# Design review: a minibinder against a cyanobacterial transposase

The target is a transposase from Cyanobacteriota, possibly a single domain of it.

Target sequence: MVTNNREYQSLELQESTSSMNGNLSANDNVLIQENISHTRFYGSYQNCMEIYASLEQVEAYFNNHASWFSRCAEPMKVNPLSEKSYALVVGKFGAFGYDVEPKIGLELSAPQDREYHIRTIPLPDYQSPGYEVDYKSLTRLIDGVDGITRVEWELDLVVELHFPKFIQRLPHALIQSTGSRILNQIVHQISRRLTRKVKKDFYQSLNIPFPLIKKHC

Starting binder: EEKLKFDEEDVKAILEFLYFFLQPVKPDINKEELIEKIREIVKNSKNEKELQESLIALVDEILNQ

Modelled complex:
Amino acid sequence: MVTNNREYQSLELQESTSSMNGNLSANDNVLIQENISHTRFYGSYQNCMEIYASLEQVEAYFNNHASWFSRCAEPMKVNPLSEKSYALVVGKFGAFGYDVEPKIGLELSAPQDREYHIRTIPLPDYQSPGYEVDYKSLTRLIDGVDGITRVEWELDLVVELHFPKFIQRLPHALIQSTGSRILNQIVHQISRRLTRKVKKDFYQSLNIPFPLIKKHC
Amino acid sequence: EEKLKFDEEDVKAILEFLYFFLQPVKPDINKEELIEKIREIVKNSKNEKELQESLIALVDEILNQ
């Protein structure tokens, strides 16, 4: 994700040296203040797909997420924390004059009535620098007609960030509303990619040809 | 209708704001090209709403590349 911006990283370091007063980025969690410290961005998304397989086959696949979660999440690095939880590393990137590598903990609930919940959890021995992520998602498996399974997804995301003071010169309403709209578009693209990867992985796991028919939901 | 009063430091702030969201999903984004597009958008926008819509359109274009 963040890989080949060495020129940019040099420029960011130069900017960060001129814009930073000490190592504020390293301990910004102690600087959180109600009136100046953070901006929240909201995202939500719904999607659905049809899988040409029985509900039982799809359920078995989703119940066994440990067998496929890490590979479908690529290029994000995934470290299993338990049978039902993972640490996701979003990637390295330079932002606001410093390099960051955000990490997000996710827990996949025990399946109940063909519903699968994912939510953010705290990571052991990790304190996020200047951001907080609250993610919740629900996947439902629904028996369709003629041996087809309908998979419905919905998610809600709240991202809370501290921006450097020079970003805060922009009108707050502009930052918040524009950021939330950008976040939604990014979530849409990522969700479509993950949905496609899961569907392809499912058919490969059963040695079934990937259907050529395009799905609309 | 109120004209926007954004200077070059505002343009740089918009750049870093957009880059923050875009870099993780488009790591090869050209920052120099991005700032030029932002300058043009700021120059041509009549108000904050128009600025916002144009920035969103720019992001959408980049994400669909």

All structures and effects described here are computed predictions and may not reflect real binding.

## Helices 1 and 3 against the target's helical surface

In this model, Ile56Val appears to leave the binder no better or worse at binding the target. Ile56, in binder helix 3, rests against target Thr178 and Arg181. The shorter valine keeps only Arg181, while binder Leu51 and Gln52 pick up packing against target Leu174 and Ser177, respectively, which may offset the loss. The starting sequence remains the working design.

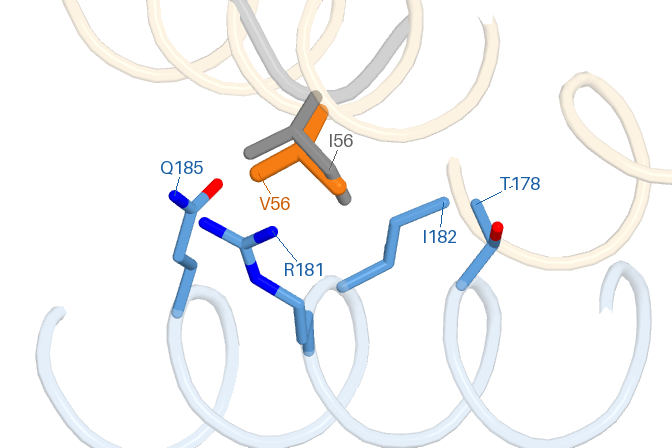
Ile56Val beside target Thr178, Arg181, Ile182 and Gln185, with the old side chain gray, the new one orange and target residues blue. These views use one predicted model apiece and draw its polar contacts as dashes; a bond that most other predictions lack is treated as absent in the text.

As far as predicted binding goes, Ala13Val is neutral. Ala13, in binder helix 1, sits among target Phe166, Ile167, Arg169 and Leu170. Valine keeps the hydrophobic partners but loses Arg169, and binder Glu16 comes away from target Phe166. The extra bulk seems tolerated without adding anything, so alanine stays.

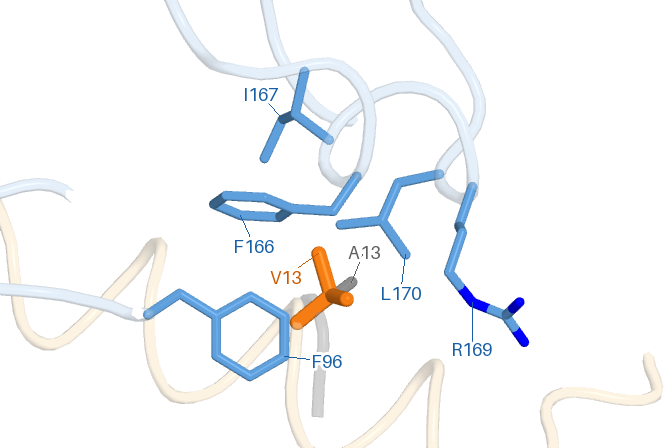
Ala13Val with target Phe96, Phe166, Ile167, Arg169 and Leu170.

With Phe17Lys, the modelled association with the target seems to deteriorate. Phe17 reaches from helix 1 to target Phe41, Phe163, Ile175 and Thr178, of which lysine retains only Phe163. The binder also shifts position, making new contacts elsewhere but drawing its Ala13 away from target Arg169 and Leu170. A charged amine is probably costly to bury in such a nonpolar pocket. The substitution is dropped.

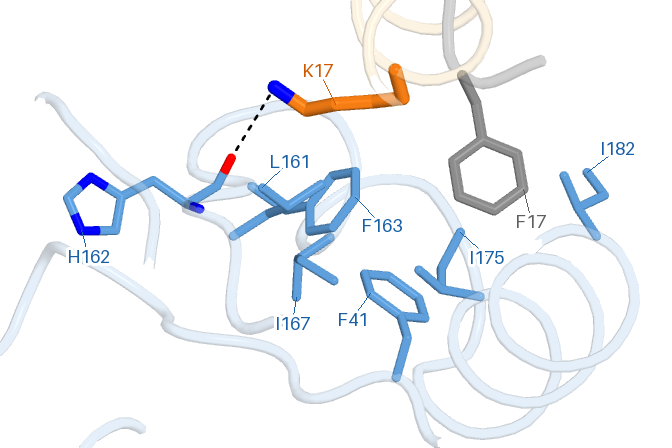
Phe17Lys with target residues including Phe41, Phe163, Ile167 and Ile175.

The next round looks at Glu53Arg, and the predicted call is that it does essentially nothing to binding. Glu53, in helix 3, only grazes target Arg181, and arginine finds no lasting partner. The position is probably too exposed in this design for a charge reversal to matter. Glutamate stays.

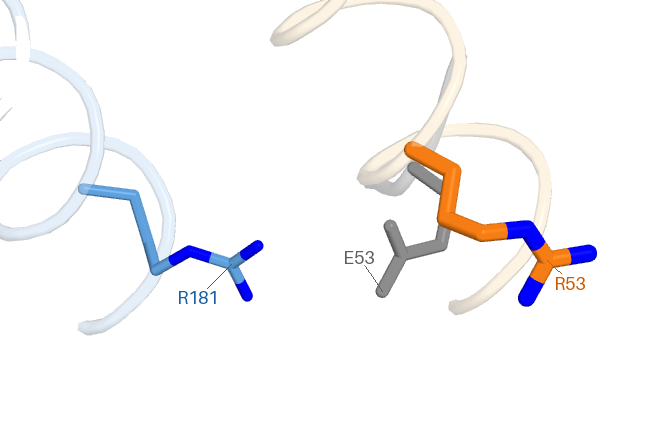
Glu53Arg with target Arg181.

With Ile14Ala, the predicted complex seems far more loosely bound. Ile14, in helix 1, lies against target Leu170, which alanine can hardly reach. Binder Ala13, Phe17 and Phe20 also lose their respective contacts with target Phe166, Phe163 and Ala95, although helix 3 gains some packing. This suggests that isoleucine both covers Leu170 and helps seat helix 1 as a whole. The working design keeps it.

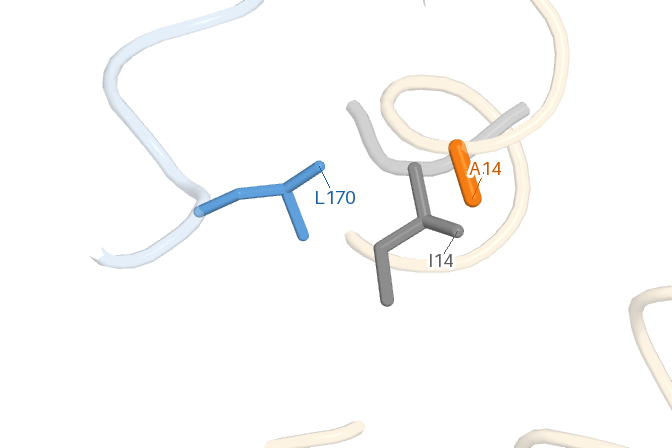
Ile14Ala with target Leu170.

## The rim of the interface

In this model, Gln23Ala appears to leave the binder better at binding the target. Both side chains touch target Phe93 from the far end of helix 1, and the only other difference is that binder Phe20 leaves target Ala95, so the contacts do not explain the gain. Alanine's preference for helices, or the removal of a flexible polar group beside an aromatic ring, may contribute. Gln23Ala enters the working design.

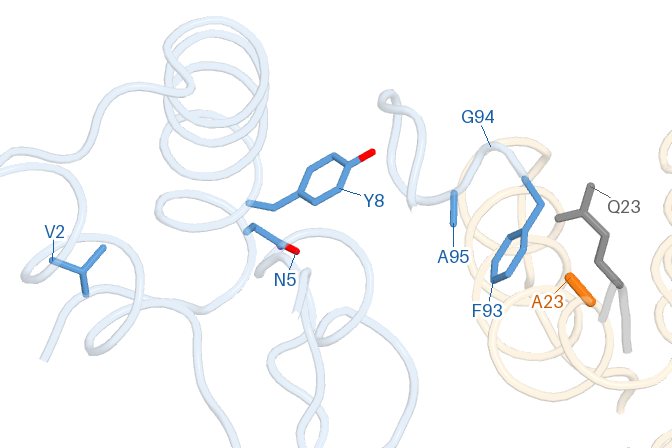
Gln23Ala with target residues including Phe93, Gly94 and Ala95.

For predicted binding to the target, Gln52Met is detrimental. Gln52, in helix 3, leans on target Leu174 and hydrogen bonds to Ser177 and Thr178. Methionine still touches Ser177 and Thr178, but the hydrogen bonds and the Leu174 contact disappear. These target hydroxyls probably prefer an amide to a nonpolar chain of similar length, and glutamine is retained.

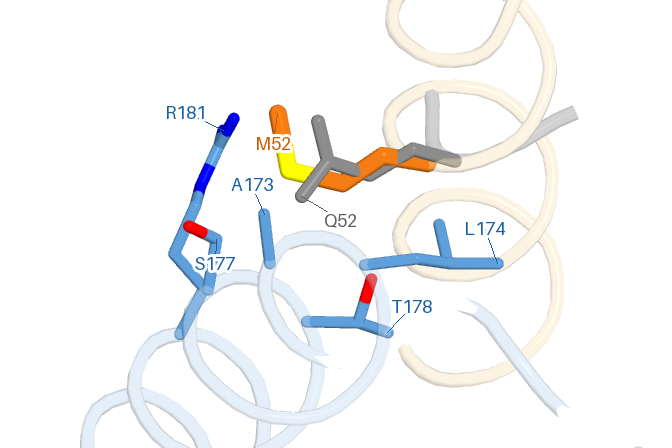
Gln52Met with target Ala173, Leu174, Ser177, Thr178 and Arg181.

With Lys12Arg, the computed association seems to weaken. Lys12, in helix 1, has no consistent contact with the target, and arginine merely brushes target Phe166. The charge is unchanged, and the contacts offer no clear reason for the decline. Lysine stays.

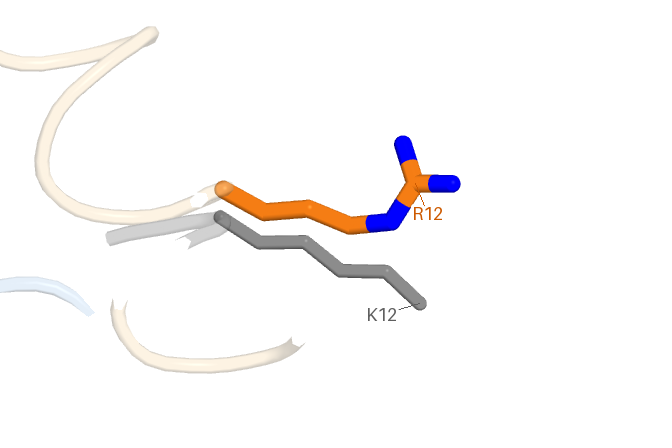
Lys12Arg, with no target residue near enough to be drawn.

For Phe20Arg, the predicted call is enhanced binding. Phe20, in helix 1, makes nonpolar contacts with target Phe96 and Leu161. Arginine instead lies along target Tyr131 and Phe163, hydrogen bonds to the backbone of His162, and uses its own backbone to bond with Tyr131. Binder Pro24 also gains contact with Tyr131, while binder Glu16 loses its hold on Phe96.

Arginine plausibly suits this site because its long stem can pack against rings while its tip satisfies exposed backbone groups. Phe20Arg joins Gln23Ala in the working design.

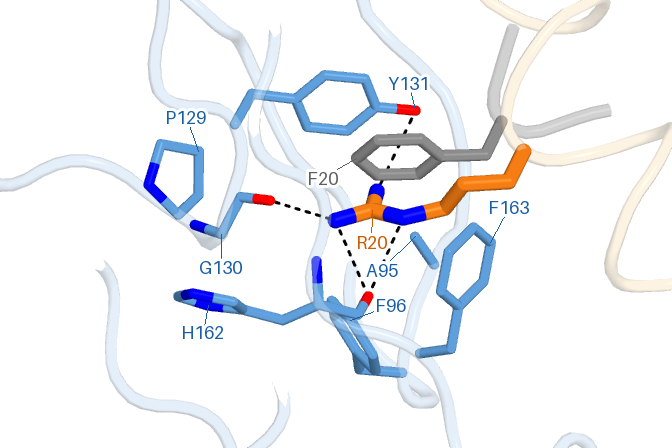
Phe20Arg with target residues including Phe96, Gly130, Tyr131, His162 and Phe163.

With Glu9Phe, the modelled complex seems about as tightly bound as before. At the start of helix 1, glutamate and phenylalanine both rest against target Arg169. The ring finds no additional partner, which may be why it brings no advantage. The substitution is not carried forward.

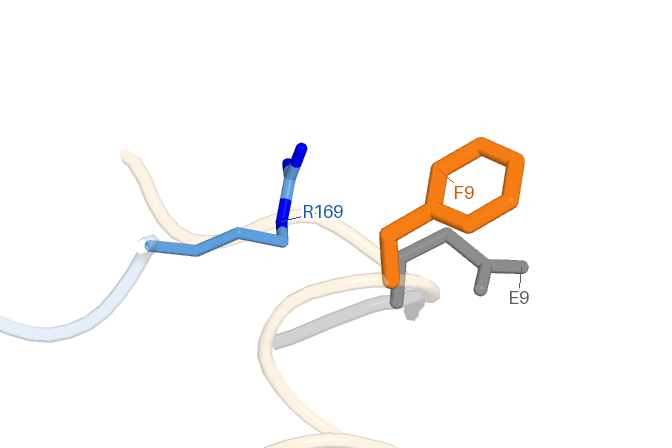
Glu9Phe with target Arg169.

## The end of helix 3 and the central pocket

In this model, Leu63Thr appears to leave the binder worse at binding the target. Leu63, near the end of helix 3, fits against target Gln185 and Ile186, and its backbone hydrogen bonds to Gln189. Threonine only skims these residues, probably because it is too short to fill the space. Farther away, binder Arg20 loses contacts with target Tyr131 and His162. Leucine stays.

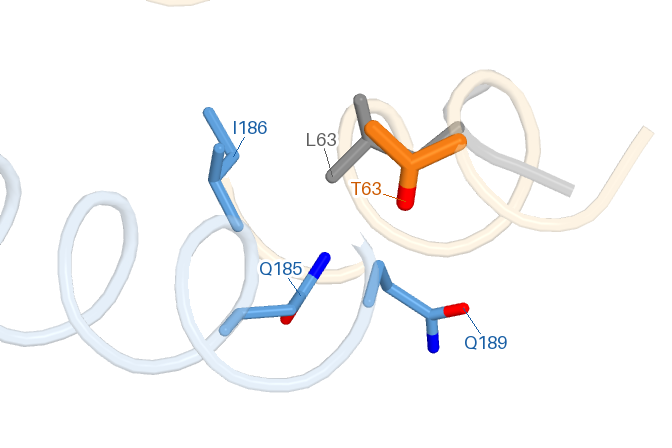
Leu63Thr with target Gln185, Ile186 and Gln189.

As far as binding the target goes, Leu63Phe is predicted to be detrimental. The ring reaches target Ile186 and Gln189 but gives up leucine's contact with Gln185 and the backbone hydrogen bond to Gln189. Binder Arg20 also stops packing against target Tyr131. Hydrophobicity alone seems insufficient here, with shape mattering too. The working design is unchanged.

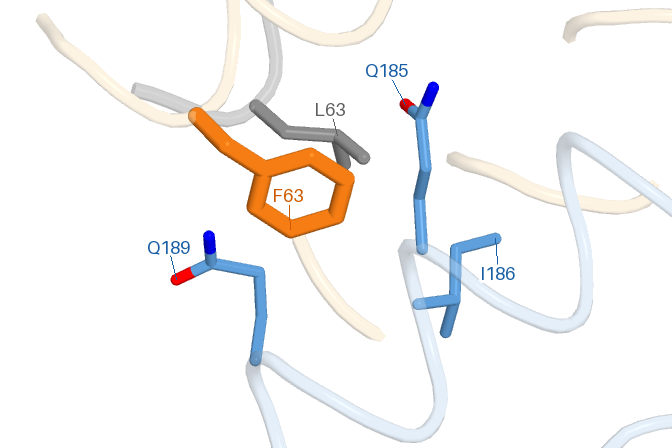
Leu63Phe with target Gln185, Ile186 and Gln189.

With Phe17Leu, the predicted association seems to improve. In the working design, Phe17 touches target Phe163, Ile175, Thr178 and Gly179. Leucine exchanges Gly179 for Ile167 and keeps the rest. Along helix 1, Glu16, Leu18 and Phe21 gain contacts with target Pro164, Ile182 and Leu183, respectively, while binder Glu48 leaves target Pro171.

Taken with the lysine result, this suggests that the pocket needs a nonpolar occupant, and that one smaller than phenylalanine lets the helix settle closer. Phe17Leu is carried forward.

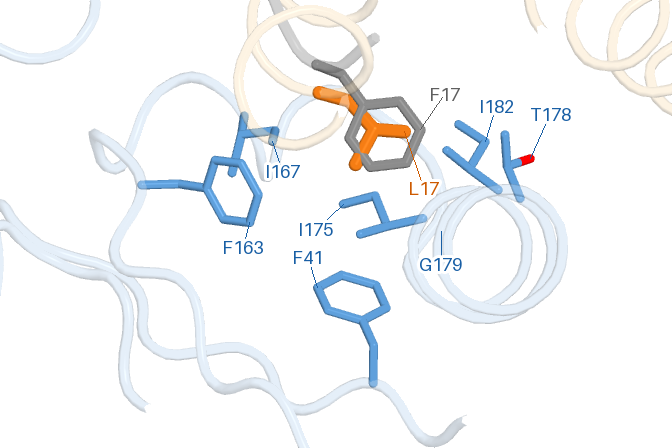
Phe17Leu with target residues including Phe163, Ile167, Ile175, Thr178 and Gly179.

The next round tries Leu63Glu, and the predicted call is greatly reduced binding. Where leucine lies against target Gln185 and Ile186, glutamate hydrogen bonds to Gln185 and touches Ile186 and Gln189. Helix 1 gains contacts around target Ala95 and Phe96, but its Leu17 and Leu18 lose target Ile167 and Ile182, and Arg20 loses a hydrogen bond to the target Gly130 backbone. A charge beside Ile186 may cost more than the new hydrogen bond returns. Leucine again stays.

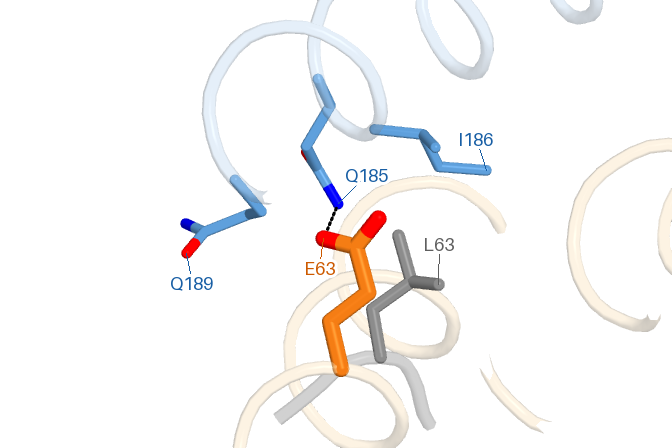
Leu63Glu with target Gln185, Ile186 and Gln189.

## The aromatic patch at target Phe93 and Tyr131

With Pro24Ser, the computed complex seems more loosely bound. Pro24, late in helix 1, touches target Phe93 and Tyr131, whereas serine keeps only Phe93. Binder Arg20 gains target Leu161 but loses its packing and side-chain hydrogen bond with Tyr131. Proline's nonpolar ring probably helps hold the tyrosine where arginine can use it. The substitution is dropped.

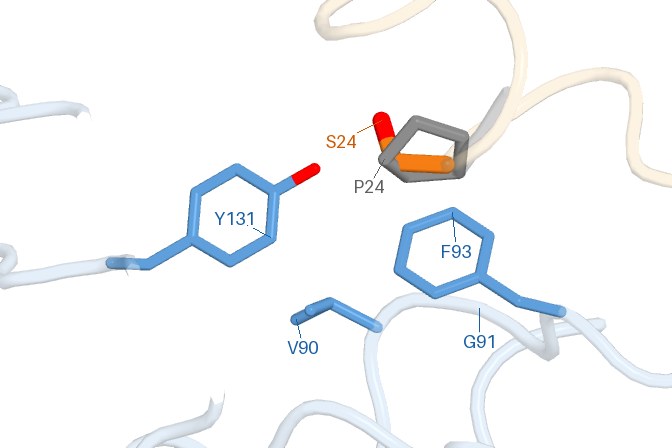
Pro24Ser with target Val90, Gly91, Phe93 and Tyr131.

## The whole interface

The best design carries Gln23Ala + Phe20Arg + Phe17Leu and is predicted to bind far better than the starting binder.

Final binder: EEKLKFDEEDVKAILELLYRFLAPVKPDINKEELIEKIREIVKNSKNEKELQESLIALVDEILNQ

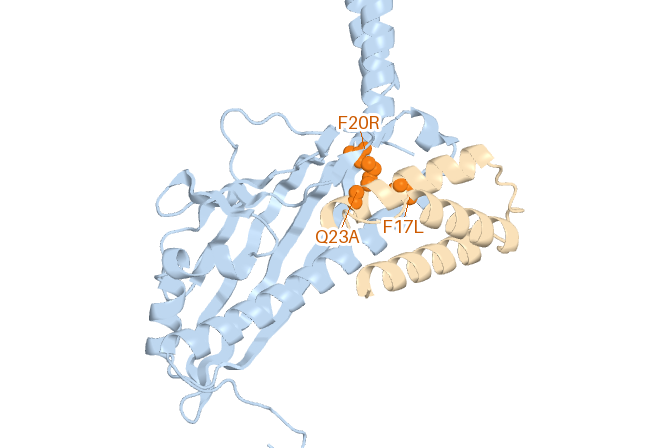
The final complex, with the target pale blue, the binder pale orange and side chains that differ from the start as orange spheres.

The predictions favor a binder whose helix 1 presents a well-fitted hydrophobic face, with Ile14 on target Leu170 and Leu17 among target Phe163, Ile167, Ile175 and Thr178. Binder Phe21 extends this face toward target Phe41, Ile182 and Ile186, though no round tests it. Around target Phe93 and Tyr131, the favored binder residues are an arginine at 20 that both packs and hydrogen bonds, a small alanine at 23 and proline at 24.

On helix 3, the predictions favor an amide at 52 for target Ser177 and Thr178, and leucine at 63 against target Ile186. Every replacement tried at 63 also disturbs the distant Arg20, so this leucine may help orient the whole binder. Positions 9, 13, 53 and 56 tolerate the substitutions tried without gain, and the salt bridges from binder Asp7 and Asp10 to target Arg169 remain untested.

The changes the predictions disfavor most are trimming Ile14 to alanine and placing glutamate at 63. They also argue against lysine at 17, threonine or phenylalanine at 63, methionine at 52, serine at 24 and, for unclear reasons, arginine at 12.